Researcher: A leucine on a loop of 8-oxo-dGTP diphosphatase marks this site, with a nanobody's framework and CDRs gathered around it. Numbering runs sequentially along each chain, not by an antibody scheme.

The target is: MPRIEVVAAVFVRGGEVLACKRAPGKPAAGKWEFPGGKIDDGETPELALVREIREELGVSVSVGDLVDRSVTSVGDAEIDLACYLVSSLDIPTTSTDHDELRWLPLDSLASLDWAAPDLPAVAVLSAPSLNSVSEQL

The starting nanobody is: QVQLQESGGGLVQAGGSLRLSCAASGYSLSDDPMGWYRQAPGKEREFVAAINSDGIPNYADSVKGRFTISRDNAKNTVYLQMNSLKPEDTAVYYCAAAVLRGRQALPYWGQGTQVTVSS

Folding the sequences together gives this model.
């Protein structure tokens, strides 16, 4: 079963994160995901993410902490998806691969129909932060 | 606390050049994007240029080929080289940074420096 290494970006803004809806004609069209793409030979995950986001969304990101890295079986492949927090000064408003971009509060993420590989990161981001209230200071 | 201080603004004739600098203090920004926005009178603040932590720039279409952003992480400073200036570039130029803290990207802004391009 081929294993595909993929990186994705979790943009954060004012307590919200960016979710992207896959365009018609793409695999899993209509499902929601964090934007990103495959790691090319010789790339670090961070450089792959910078490249993919510039290609798809037209912005230059700085890559922060890992949110989640999980392997998900999708059809005849394993998707090894690493999701990273990112920041940018330019706001993504359009995408080459998505027909809708939506900013959502963390407590609303579960309302979307996420692609299966993205669900572990959604769970991490949606988890109550009561035990980590001091980290908000 | 991140503090951003711009310098290098002024009056210049069309076709001329200026170099803006923005020194950051209170925090090392080497891992964060830095950049520039501008605001002309009566207009909304608009994106000009940014440079990410790896030194990869992004430019607004209106300035591509004329402006160059760069950063010097040892000095915690970002620069904007502005060439072939046009009267339409007249604005207050604001230095900006976006700093990740937990699950938030916190924006920081300088106080702005005036750039005036006369015809």
């Amino acid at each position: 079963m081929p294993r595909i290494e993929v990186v994705a970006a979790v943009f954060v803004r004012g307590g919200e994160v960016l979710a992207c809806k896959r365009a018609p004609g793409k695999p899993a069209a209509g499902k929601w995901e964090f934007p990103g793409g495959k790691i090319d030979d010789g790339e670090t995950p961070e450089l792959a993410l910078v490249r993919e986001i510039r290609e798809e969304l037209g912005v230059s990101v700085s890559v922060g902490d890992l949110v989640d890295r999980s392997v998900t079986s999708v059809g005849d492949a394993e998707i090894d998806l690493a999701c990273y927090l990112v920041s940018s000064l330019d706001i993504p408003t359009t995408s080459t691969d998505h027909d809708e971009l939506r900013w959502l509060p963390l407590d609303s993420l579960a309302s979307l129909d996420w692609a299966a590989p993205d669900l572990p990161a959604v769970a991490v981001l949606s988890a109550p932060s009561l035990n980590s209230v001091s980290e908000q200071l | 606390q991140v503090q951003l201080q711009e310098s290098g603004g002024g009056l210049v004739q069309a076709g001329g050049s200026l170099r803006l600098s923005c020194a950051a203090s209170g925090y090392s920004l080497s891992d964060d994007p830095m950049g520039w926005y501008r605001q002309a009178p009566g207009k909304e603040r608009e994106f000009v240029a940014a440079i990410n932590s790896d030194g990869i720039p992004n430019y607004a279409d209106s300035v591509k080929g004329r402006f160059t952003i760069s950063r010097d992480n040892a000095k915690n400073t970002v620069y904007l080289q502005m060439n072939s200036l046009k009267p339409e570039d007249t604005a207050v130029y604001y230095c900006a940074a976006a700093v990740l803290r937990g699950r938030q990207a916190l924006p920081y802004w300088g106080q702005g420096t005036q750039v005036t391009v006369s015809s």

How do they meet?

Modeller: The structures and outcomes here are all computed, reflecting a model's rating of the interface rather than any measurement. That leucine, target L89, lies against binder A50, A96 and A98, while binder Y37 hydrogen-bonds to its backbone. CDR2 runs along target S60 to S62, and CDR3 covers the target's L85 to S87 strand and reaches the helix at L125.

Researcher: What does L100Q do in CDR3?

Modeller: The design is less likely to bind than the start, by the model. Leucine rests on target L85, V86 and S87, whereas the glutamine variant cannot be placed reliably. A polar amide probably suits this largely nonpolar patch poorly.

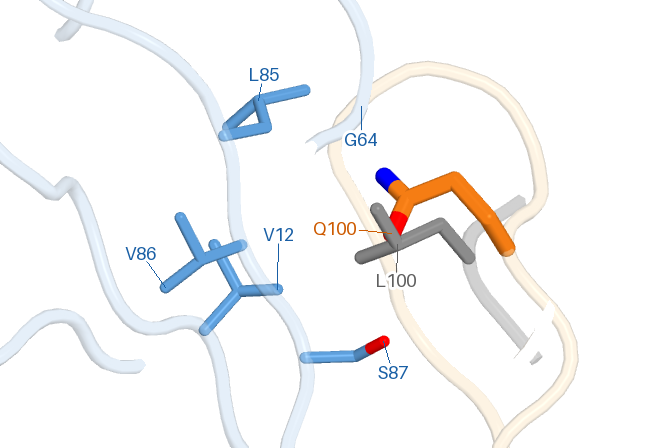
L100Q overlaid on the earlier pose near target L85, V86 and S87, with the old side chain gray, the new one orange and target residues blue. Each close-up shows one of several predicted models, with close polar atoms joined by dashes; the text goes by what most predictions agree on, which may be fewer bonds.

Researcher: And I56R/L100Y?

Modeller: It is inferior to the start by the score. Binder I56 leans on target R54, so arginine there could bring like charges together, and tyrosine may be too bulky for the place of L100. The new pose is uncertain, and neither substitution can be blamed alone.

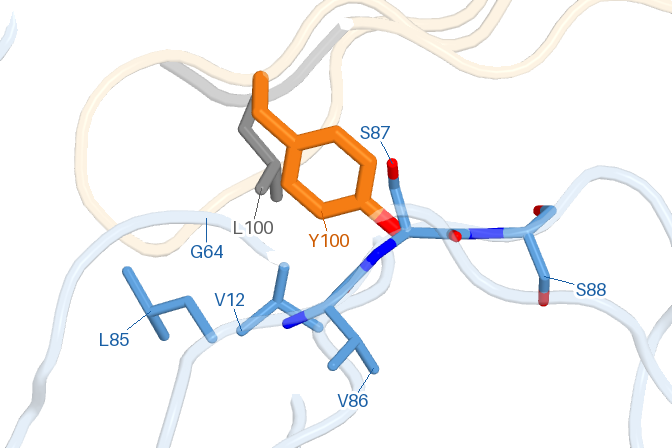
L100Y overlaid on the earlier pose beside target L85 to S88.

Researcher: What about D31N/A98V?

Modeller: By the model, this design is far more likely to bind, and it becomes the running best. Binder residue 31 only grazes target S62, before and after. Valine at 98 keeps alanine's contact with target L89, and its extra methyl groups plausibly fill space around that leucine, though the two substitutions are not tested separately.

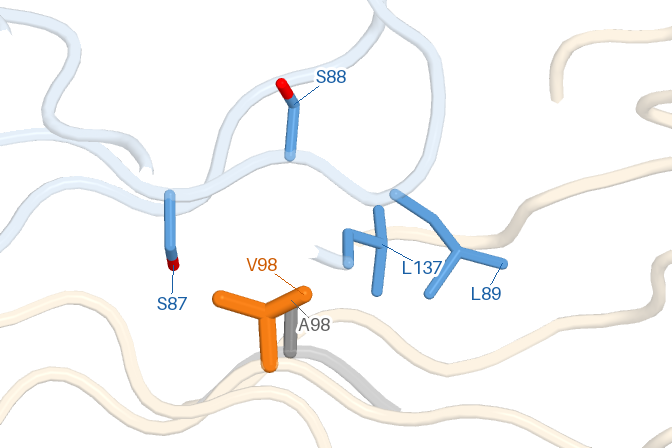
A98V beside target S87, S88 and L89.

Researcher: With those carried forward, how does G35Y fare?

Modeller: The score rates it far inferior. Glycine at this CDR1 position just brushes target L89, and with tyrosine no dependable pose emerges. There is probably no room for a ring so near the leucine.

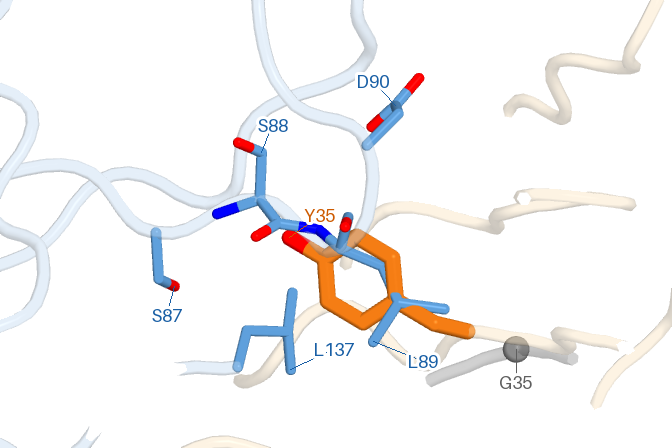
G35Y overlaid on the earlier pose near target L89 and D90.

Researcher: What happens with N52S in CDR2?

Modeller: Binding becomes much less likely, by the model. Asparagine lies against target S60 and V61 and hydrogen-bonds to the V61 backbone. Serine only skims that stretch, apparently too short to reach. Binder R103 gains a hydrogen bond to the target's L125 backbone, which does not make up the loss.

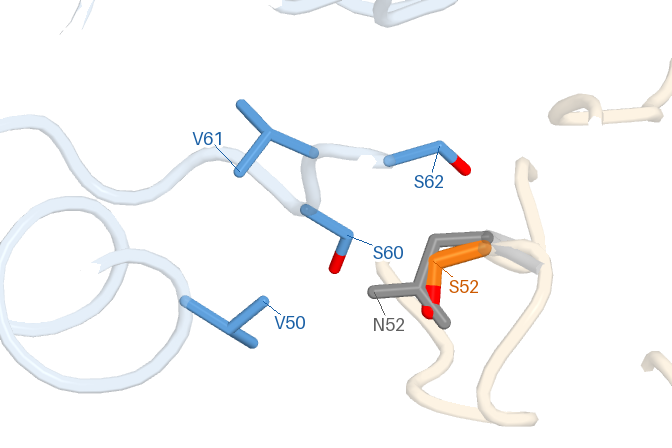
N52S beside target S60, V61 and S62.

Researcher: And D32Y/A50Q?

Modeller: That pair is far inferior to the running best by the score. Binder D32 has only a glancing contact with target S62, while A50 sits directly against target L89. Glutamine might crowd the leucine with a polar group, but the variant has no trustworthy pose and the tyrosine may contribute.

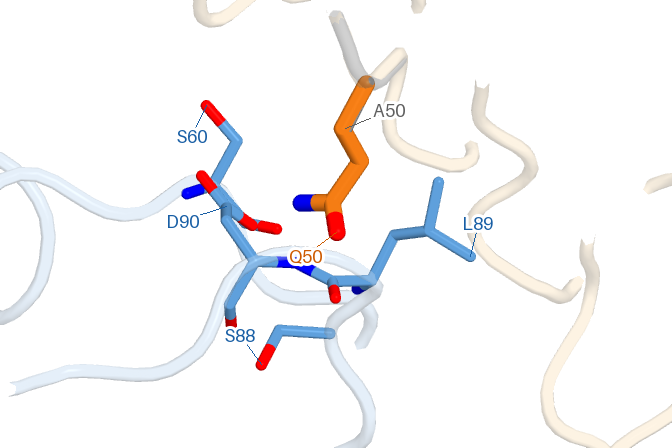
A50Q overlaid on the earlier pose near target S88, L89 and D90.

Researcher: How about L100Y/Q104N?

Modeller: The model finds it far less likely to bind. Binder Q104 scarcely meets target V12, whereas L100 covers the target's L85 to S87 strand. The new contacts are unresolved. Both designs carrying Y100 fall behind, which suggests a poor fit for the ring without isolating it.

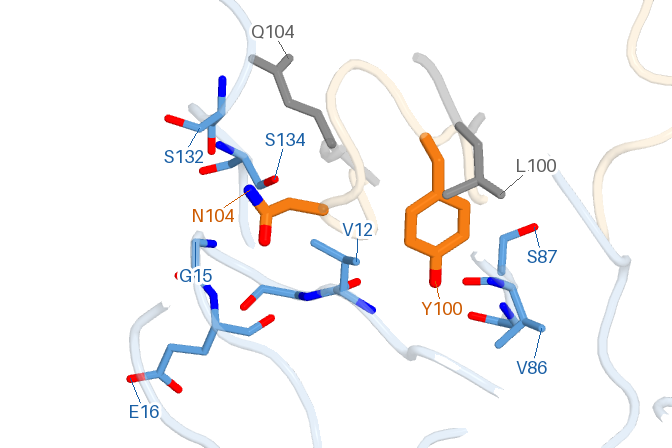
L100Y/Q104N overlaid on the earlier pose near target V12, R13, V86 and S87.

Researcher: What does L100V/R103K give?

Modeller: A far inferior design by the score. Although both substitutions keep their chemical class, the complex cannot be modelled with confidence. Valine may not reach the target strand as leucine does, and lysine may not reproduce arginine's contact with target L125.

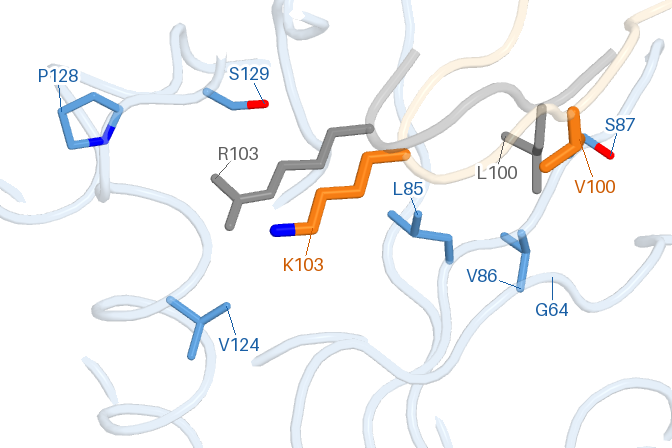
L100V/R103K overlaid on the earlier pose near target L85, V86, S87 and V124.

Researcher: And S53N in CDR2?

Modeller: It is more likely to bind, by the model, and takes over as the running best. Serine hydrogen-bonds to target S62 through both backbone and side chain. Asparagine preserves those bonds and also settles against S62, so the gain probably comes from added contact with no polar pairing sacrificed.

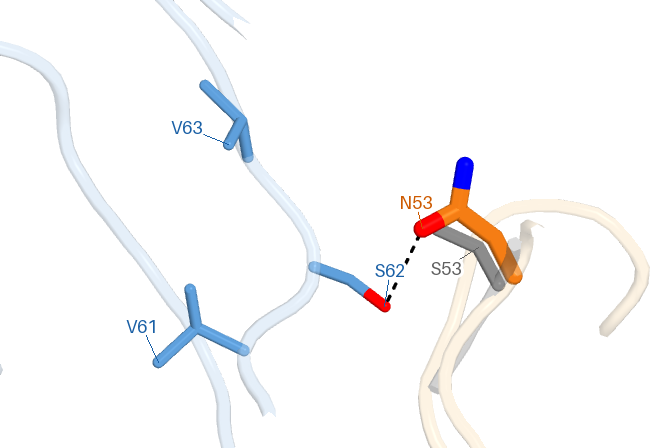
S53N beside target V61, S62 and V63.

Researcher: On that background, what does R101S do?

Modeller: It comes out inferior by the score. Neither arginine nor serine at this CDR3 position makes lasting contact with the target, so the contacts do not explain the result.

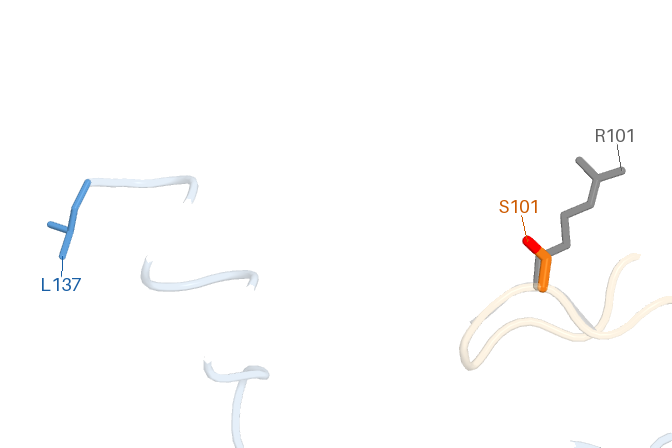
R101S with target L137.

Researcher: What about N58Y/G102L?

Modeller: By the model, it is much less likely to bind. Binder N58 hydrogen-bonds to target D90 and the backbone of target G58, while binder G102 lightly touches target L85. The variant's placement is unreliable. Tyrosine may disrupt the amide's bonding, or leucine may hinder a turn that glycine allows.

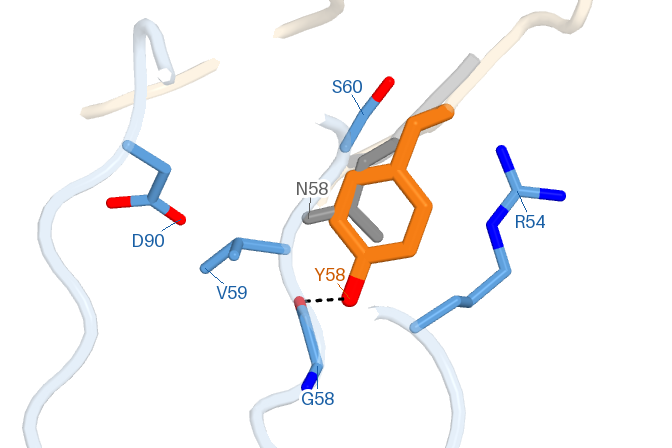
N58Y beside target G58, V59, S60 and D90.

Researcher: And R101P?

Modeller: This design is far inferior by the score. Binder R101 has no stable target contact to lose, yet proline leaves the pose in doubt. Its constrained backbone could distort CDR3 right beside L100, though the contacts themselves offer no explanation.

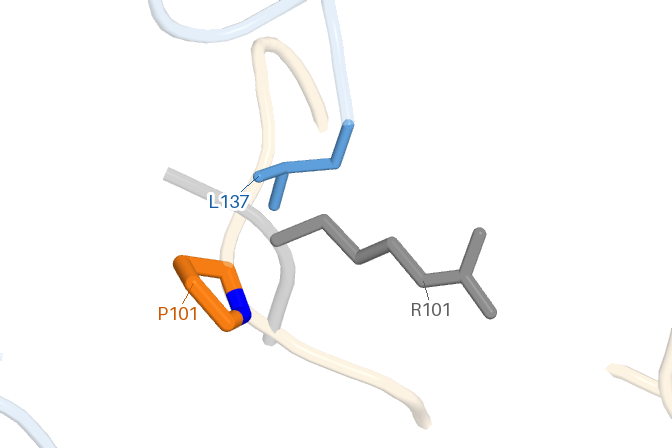
R101P overlaid on the earlier pose with target L137.

Researcher: How does L100S/R103W compare?

Modeller: It is less likely to bind than the running best, by the model. Binder R103 touches target L125 and hydrogen-bonds to the V124 backbone; tryptophan instead spreads across target V67, L85, L125 and L130. Serine at 100, however, only grazes target S87, and binder A105 loses target V12. Those losses seem to outweigh whatever the ring offers.

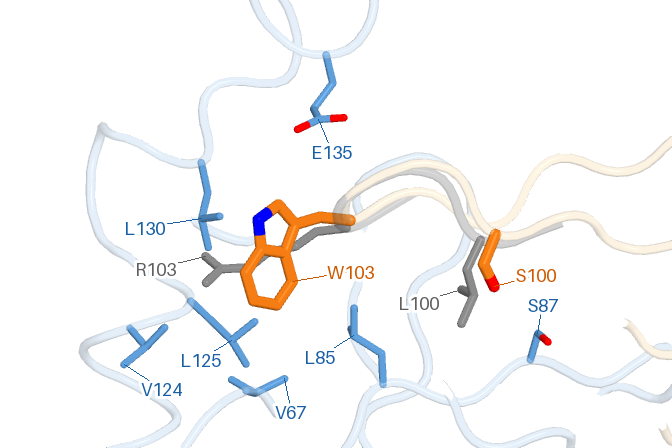
L100S/R103W among target V67, L85, S87, L125 and L130.

Researcher: What happens with P33Y/A96Y?

Modeller: The score marks it as far inferior. Binder P33 sits against target S87 and S88, and binder A96 against target L89. With tyrosines there, no convincing arrangement emerges, probably because one or both rings overfill a closely fitted region.

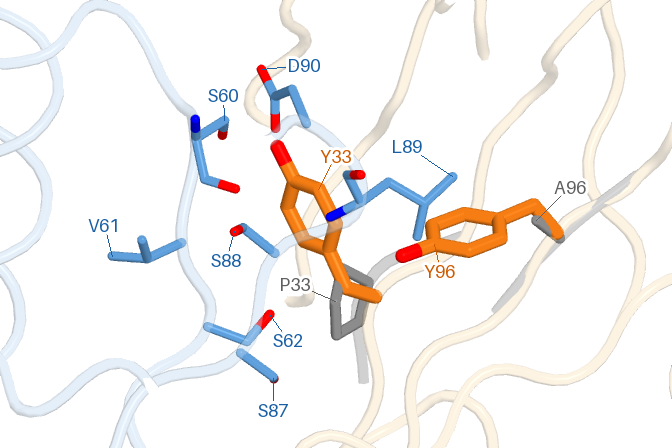
P33Y/A96Y overlaid on the earlier pose near target S87, S88 and L89.

Researcher: And R103Y/P107D?

Modeller: It is superior by the score and becomes the running best. Tyrosine gives up arginine's hydrogen bond to the target's V124 backbone but lies across target L85, L125 and L130, a nonpolar surface suited to a ring. Binder P107 has no steady partner, whereas aspartate forms a salt bridge with target R13. Elsewhere, binder N58 loses its bond to target G58. Either substitution, or both, could account for the gain.

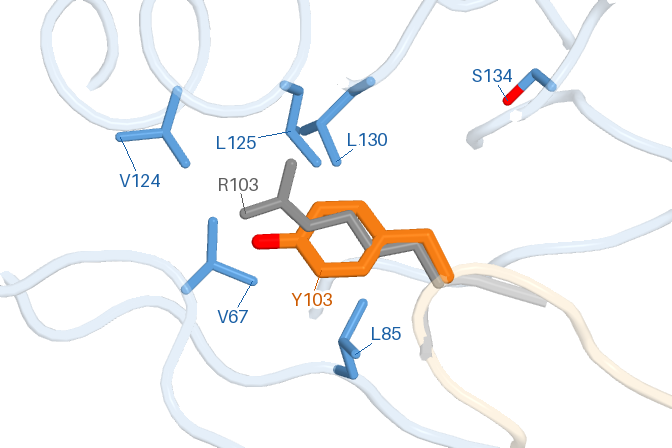
R103Y among target L85, V124, L125 and L130.

Researcher: With that pair in place, what does L100P do?

Modeller: It makes binding far less likely, by the model. Leucine's coverage of target L85 to S87 shrinks to a faint touch on S87. Binder V98 also loses target S87, and A105 loses target V12, suggesting that proline reshapes CDR3. Binder N58 regains its bond to target G58 and rests on D90, without compensating.

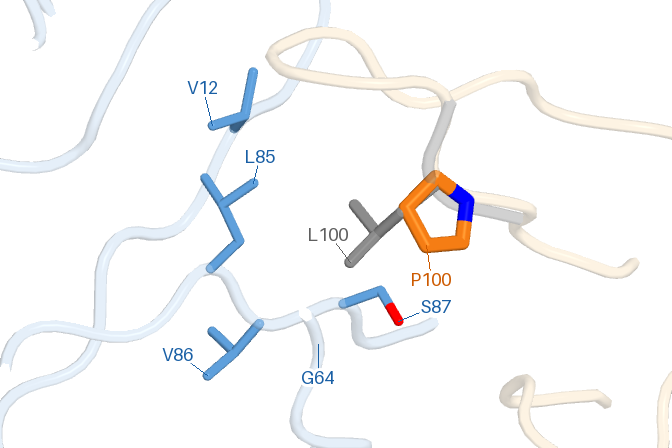
L100P beside target V12, L85, V86 and S87.

Researcher: Which design ranks highest overall?

Modeller: The one carrying D31N/S53N/A98V/R103Y/P107D. It is far superior to the start by the score, and its interface is predicted with confidence.

Its sequence is: QVQLQESGGGLVQAGGSLRLSCAASGYSLSNDPMGWYRQAPGKEREFVAAINNDGIPNYADSVKGRFTISRDNAKNTVYLQMNSLKPEDTAVYYCAAVVLRGYQALDYWGQGTQVTVSS

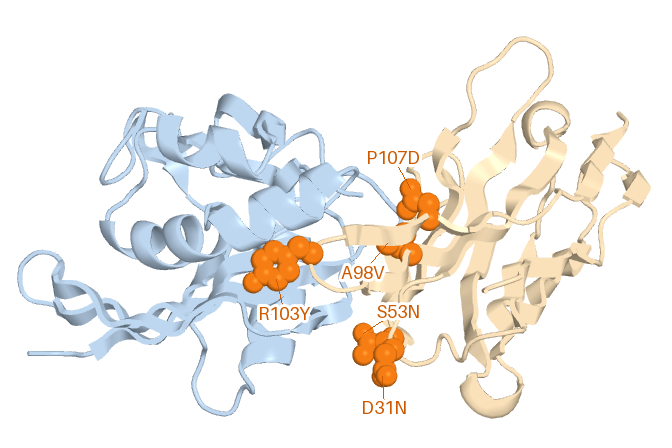
The whole final complex, with the target pale blue, the binder pale orange and side chains that differ from the start as orange spheres.

Researcher: So what does this target want from a binder?

Modeller: The predictions favor a snug nonpolar pocket for target L89, formed by binder Y37 and F47 with compact A50, A96 and V98, and with P33 and G35 kept small nearby. Along target V59 to S62, they favor hydrogen-bonding asparagines at binder 52, 53 and 58. In CDR3 they favor leucine at 100 on the target strand and, as a pair, tyrosine at 103 on the target's leucine patch and aspartate at 107 opposite target R13.

They disfavor bulky additions around target L89, shortening binder N52 to serine, and every replacement tried for L100. They also favor keeping R101, despite its lack of steady contact, and avoiding proline at 100 or 101.